Designing a minibinder against a CopG family ribbon-helix-helix protein

The site on this target, a ribbon-helix-helix protein of the CopG family, is a helical stretch where leucines and other nonpolar residues lie among glutamates and lysines. A binder has to cover the greasy side chains while leaving the neighbouring charges either paired or in water.

Target sequence: MSKTEQTAIRISEELIARIDRYIENKQKEIPYKKLTRSDAIRMLLHQELELKEKDYVLELISSNEEALSEQLNKKAEELATESPNEPVIVPPNK

Starting minibinder, 66 residues: SSEREDLKIILELIPAAAGLSMPFEEMKRRVEELPNIPPEDKEKIIRFLKLIHMLAKLEKAEAEAQ

This is the structural model for those sequences.
Amino acid sequence: MSKTEQTAIRISEELIARIDRYIENKQKEIPYKKLTRSDAIRMLLHQELELKEKDYVLELISSNEEALSEQLNKKAEELATESPNEPVIVPPNK
Amino acid sequence: SSEREDLKIILELIPAAAGLSMPFEEMKRRVEELPNIPPEDKEKIIRFLKLIHMLAKLEKAEAEAQ
Repeated sequence: MSKTEQTAIRISEELIARIDRYIENKQKEIPYKKLTRSDAIRMLLHQELELKEKDYVLELISSNEEALSEQLNKKAEELATESPNEPVIVPPNK
Repeated sequence: SSEREDLKIILELIPAAAGLSMPFEEMKRRVEELPNIPPEDKEKIIRFLKLIHMLAKLEKAEAEAQ
């Protein structure tokens, strides 16, 4: 069993009502287990955190694409300038 | 499969591209099969993996020439 910690938070009546509506709809998909508010809160937190983590990775990809492209161009230029005036010693592709 | 599984696959493909441990077309296919990623994001991921893969190939070629 994974470690758990208990954290207490105050939740508004409006937010509780929204959670209860979520349970009502989700319960249709899981007819043989009664979903509790705790179940719903854990499910919603997991879902949102997974989306945030995905968005973060995609943002890192987008923000690093230009830098990586520039690094590639510089490496290709370095290899090209090594060719024209000196013999290329290629391991045996022999 | 969930958003988490898609993310796990993406994060496994990055070191595979850098290490040249998988052909690029296989990496592209695995991204294309992800069920929870919109097509425009798939394109971004594929471009990123291609850049990593191409850089790794150039670095390998440079190391073999020395």

The binder's first helix lies against target E50 to V57, and its third helix runs from target L58 to E82. All structures and changes in binding described here come from computation, not experiment. Each step applies one or more swaps to the working design, the best binder so far.

1. I52→K replaces a third-helix isoleucine that rests on target L68. Predicted affinity decreases, and the swap is dropped. No reliable bound structure emerges. A charge beside a leucine may be costly, at least in this sequence context.

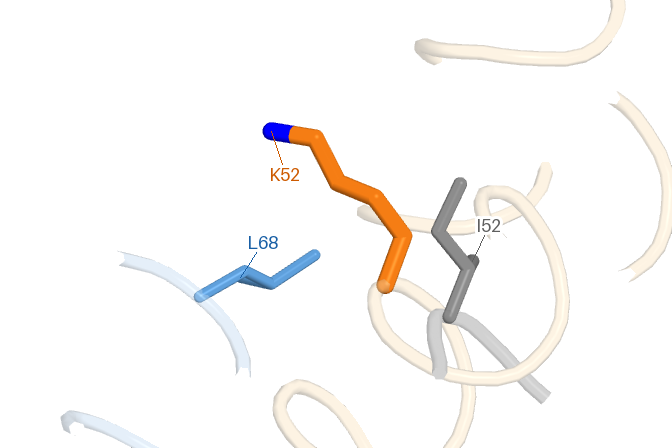
I52→K beside target L68, with the old side chain gray, the new one orange and the target blue. In every panel, a dashed line is a polar contact in that particular model; the description keeps to bonds found in a majority of the models.

2. I45→V shortens a third-helix side chain lying against target L58. This is predicted to impair binding, so isoleucine stays. The binder's placement becomes uncertain; valine may be too short to fill this nonpolar contact.

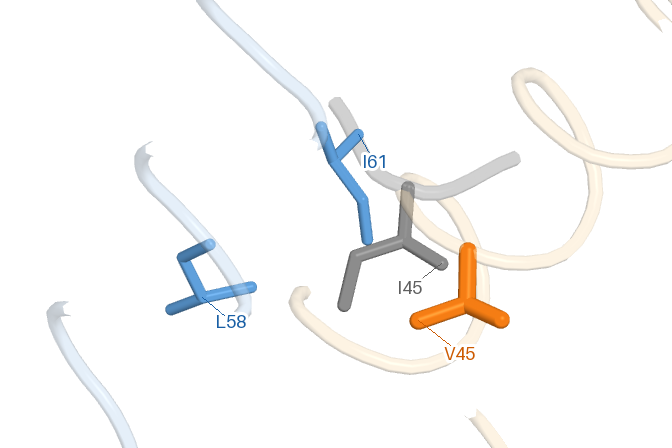
I45→V with target L58 and I61.

3. E3→Y puts an aromatic ring in the first helix, where glutamate touches target L51. The swap is expected to reduce affinity and is set aside. The modelled complex is too uncertain to interpret, though losing an acid near target K54 is a plausible cost.

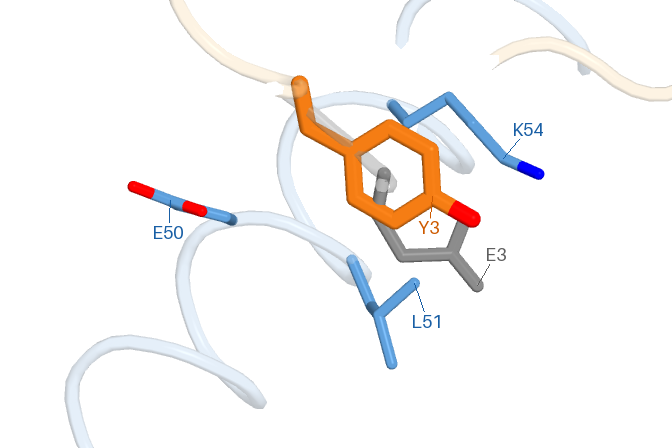
E3→Y with target E50, L51 and K54.

4. I10→T + I45→M + L58→M alters both contact helices. Binder I10 grazes target I61, binder I45 meets target L58, and the binder's own L58 sits among target L72, K75, A76 and L79. Predicted affinity decreases, and the starting design stands. There is no dependable structure to inspect. Nonpolar packing may be disturbed, but no single swap can be blamed.

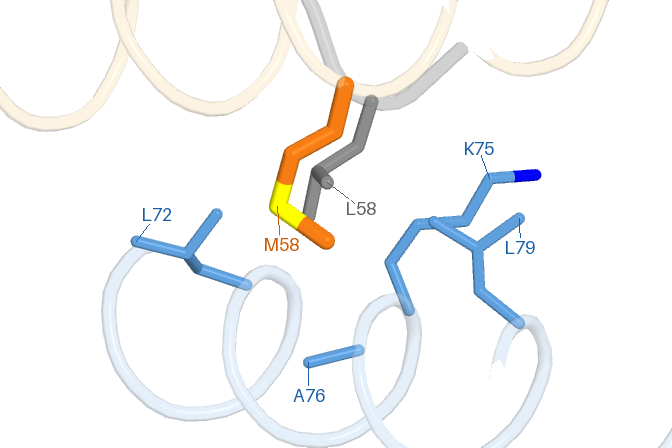
L58→M among target L72, K75, A76 and L79.

5. I52→M returns to the isoleucine facing target L68. Predicted affinity is about unchanged, and isoleucine is retained. Methionine touches the same leucine, suggesting that a flexible nonpolar chain can stand in for a branched one.

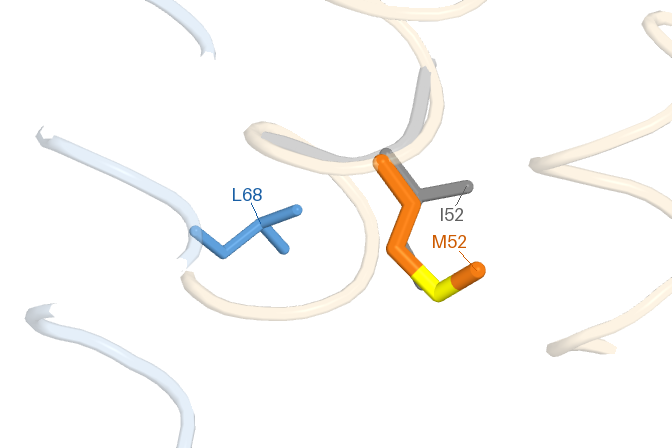
I52→M next to target L68.

6. E3→D shortens the acid that touches target L51 by one methylene. Predicted affinity increases greatly, and this becomes the working design. D3 lies against target E50, L51 and K54 and forms a salt bridge with that lysine, as does binder D6. The shorter chain probably holds its carboxylate where it pairs well with the positive charge.

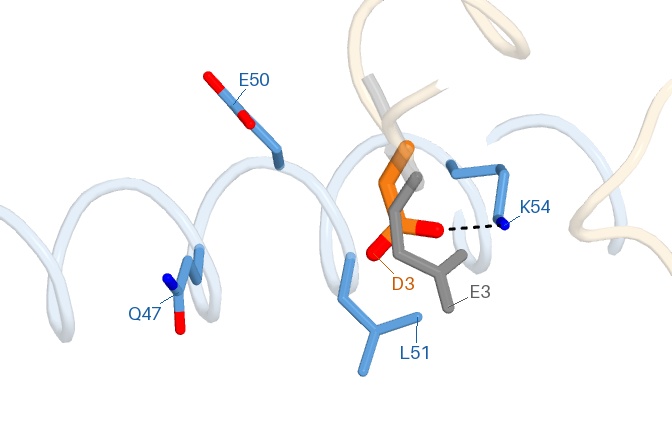
E3→D with target Q47, E50, L51 and K54.

7. N36→F changes a loop residue that has a backbone hydrogen bond to target K54. The swap is predicted to impair binding and is discarded. That bond survives, but binder D3 loses touch with target E50 and L51, and binder D6 loses its salt bridge. The bulky ring may unsettle the arrangement around the lysine.

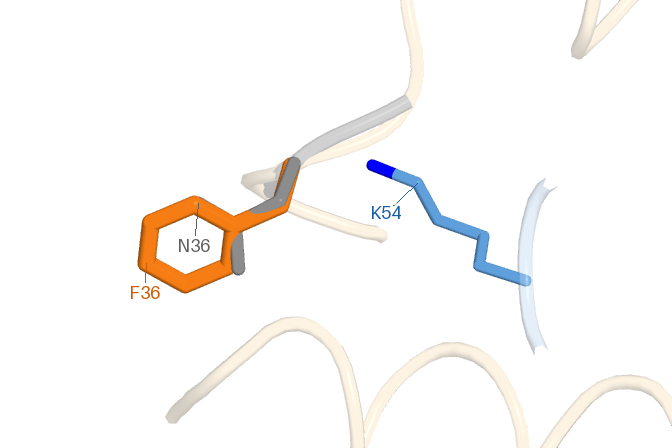
N36→F near target K54.

8. R4→N replaces a first-helix arginine resting on target E50. Predicted affinity decreases, so arginine stays. Asparagine still reaches that glutamate, while the bridge from binder D6 to target K54 disappears. Removing a positive charge beside an acid may account for the loss.

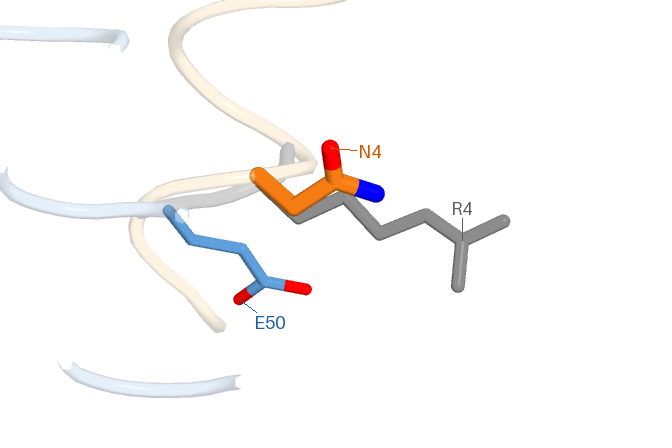
R4→N beside target E50.

9. I45→F enlarges the side chain facing target L58. Little change in affinity is expected, and the swap is not adopted. The ring meets target I61 instead, binder I10 takes over from binder D41 against target L58, and binder R47 reaches target K94. These gains and losses seem to cancel.

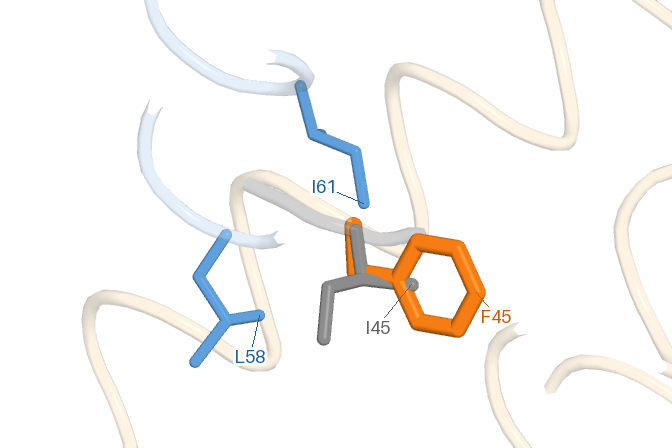
I45→F with target L58 and I61.

10. L7→T puts a smaller, polar residue in the first helix, where leucine contacts target E53, K54 and V57. This is expected to enhance affinity, and T7 joins the working design. Threonine only brushes those residues, and the binder's D6 salt bridge is lost, so that bridge appears dispensable. The contacts do not explain the gain, though less nonpolar bulk beside charged groups might help.

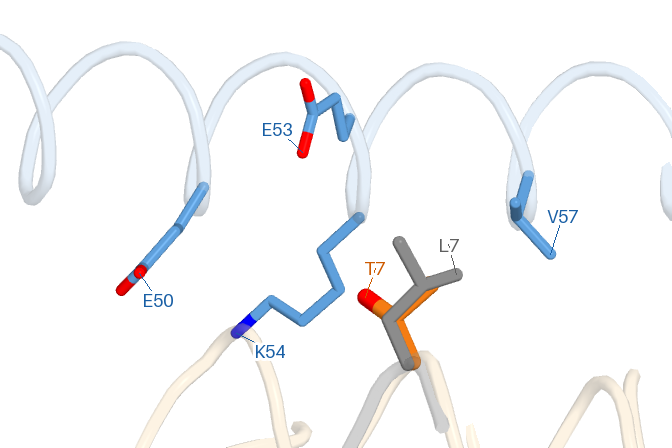
L7→T with target E50, E53, K54 and V57.

11. D3→L + L11→R + R47→V replaces the aspartate paired with target K54, a first-helix leucine on target V57, and a third-helix arginine paired with target E65. Predicted affinity decreases, and none is kept. Binder L3 and R11 retain their neighbours, but V47 scarcely reaches the glutamate. The salt bridges vanish, along with the loop's hydrogen bond to target K54. Lost charge pairing is a likely cause, although the swaps cannot be judged separately.

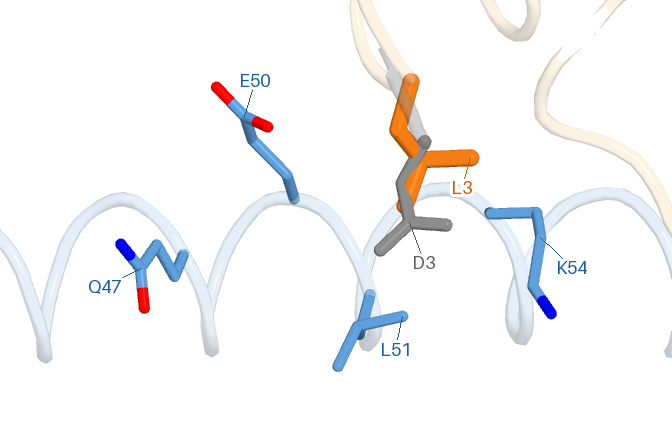
D3→L with target Q47, E50, L51 and K54.

12. N36→A + I52→K + M54→E trims the loop residue bonded to target K54 and puts charges at third-helix positions touching target L68 and L72. The set is predicted to improve binding and is carried forward. Those contacts all persist, binder S1 gains a hydrogen bond to target E50, and binder E62 comes near the like charge of target E78. Lysine and glutamate can pack through their methylenes while their tips stay in water, which may be happening here. I52→K alone lowered predicted affinity in step 1, so context seems to matter, and the credit belongs to the combination.

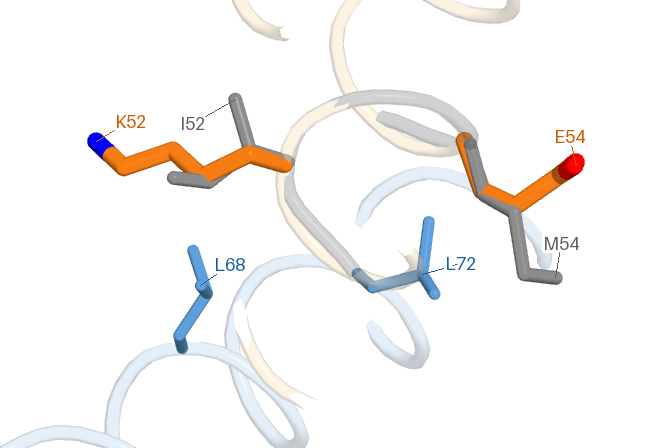
M54→E and I52→K with target L68 and L72.

13. S1→R + I37→W + L51→I changes the terminal serine bonded to target E50, a loop isoleucine on target K54, and a third-helix leucine on target L68 and S69. Predicted affinity decreases sharply, and the set is rejected. Binder R1 finds no lasting partner, while W37 extends to target V57 and L58, and binder I51 adds target E65 and L72. Among other shifts, binder D3 leaves target L51 and binder I45 moves from target L58 to I61. The broader contact may come at the price of a poorer fit.

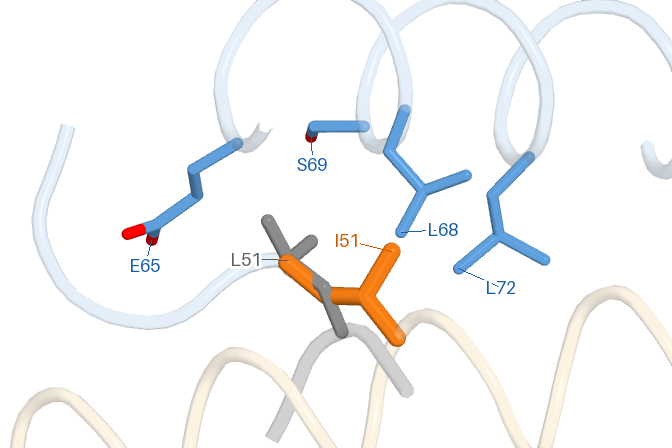
L51→I with target E65, L68, S69 and L72.

14. R4→K + L11→W + E62→W replaces the arginine on target E50, the leucine on target V57, and a glutamate late in the third helix. That glutamate pairs with target K75 and touches target L79, close to the target acids E78 and E82. Predicted affinity holds about level, and the working design stands. Binder K4 keeps its partner, W11 adds target Y56 and L60, and binder W62 lies on target E78, L79 and E82. Added packing and relief of repulsion may offset the lost salt bridge.

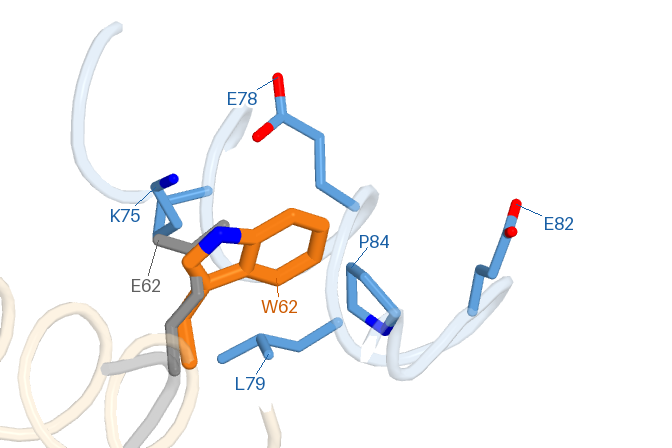
E62→W with target K75, E78, L79 and E82.

15. A56→G removes a methyl group from a third-helix position with no persistent target contact. No appreciable change in binding is predicted, and alanine remains. Glycine does not engage the target either, which probably explains the indifference.

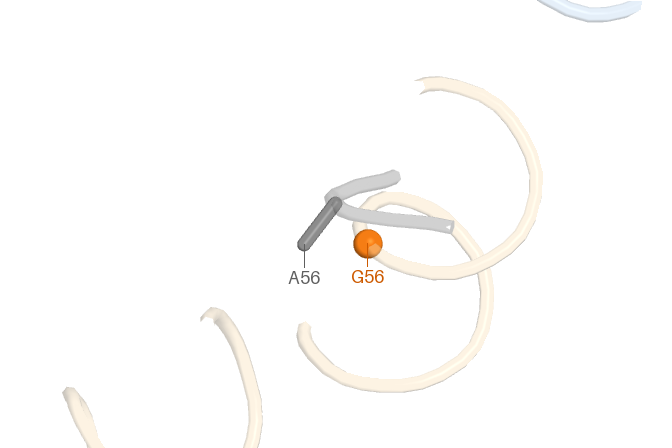
A56→G, with no target residue near enough to draw.

16. D41→I + F48→L + L51→M alters the third helix, where aspartate touches target L58, phenylalanine spans target I61, N64 and L68, and leucine meets target L68 and S69. The set is expected to reduce affinity severely and is dropped. The binder can no longer be placed with confidence. Losing the central ring could undermine the packing, but its share cannot be separated from the other swaps.

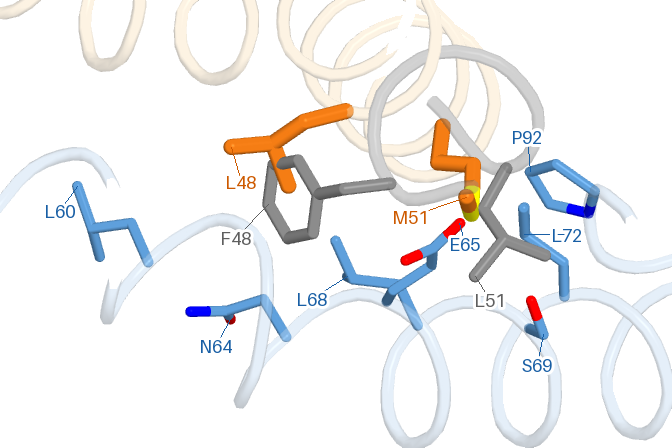
F48→L and L51→M with target residues including N64, E65, L68, S69 and L72.

The best design is the one from step 12, carrying E3→D + L7→T + N36→A + I52→K + M54→E. Its predicted affinity is far higher than that of the starting design, and its interface is modelled with confidence.

Final sequence: SSDREDTKIILELIPAAAGLSMPFEEMKRRVEELPAIPPEDKEKIIRFLKLKHELAKLEKAEAEAQ

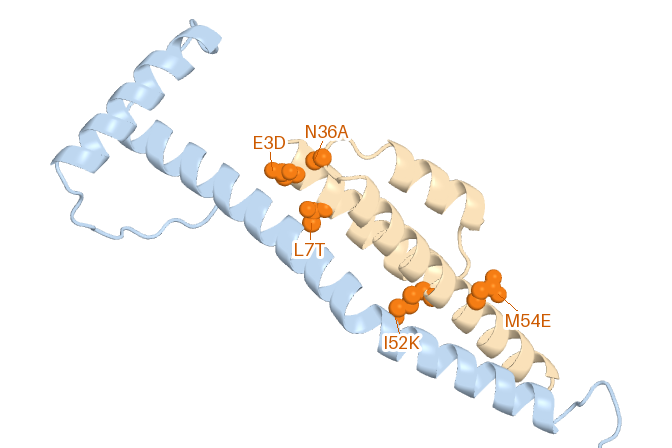
The final complex, with the target pale blue, the binder pale orange and side chains that differ from the start as orange spheres.

Around target E50 and K54, the predictions favor compact, polar partners. Aspartate at binder position 3 gives the clearest gain, threonine does better than leucine at 7, and a positive side chain seems preferred at 4. The binder's loop holds target K54 through a backbone hydrogen bond, with alanine accepted at 36 and phenylalanine disfavored.

Along target L58 to L79, the predictions favor keeping the nonpolar ridge of binder I45, F48, L51, L55 and L58, with at least isoleucine's bulk at 45. Support for the rest of that ridge comes only from modelled contacts and combined swaps. Binder R47 and E62 pair with target E65 and K75, though the latter pairing appears replaceable, and long charged side chains at binder 52 and 54 are supported only as part of their combination. The changes to avoid are removing the acid at binder position 3, shrinking 45, crowding the loop with aromatic rings, and reshaping several ridge residues at once.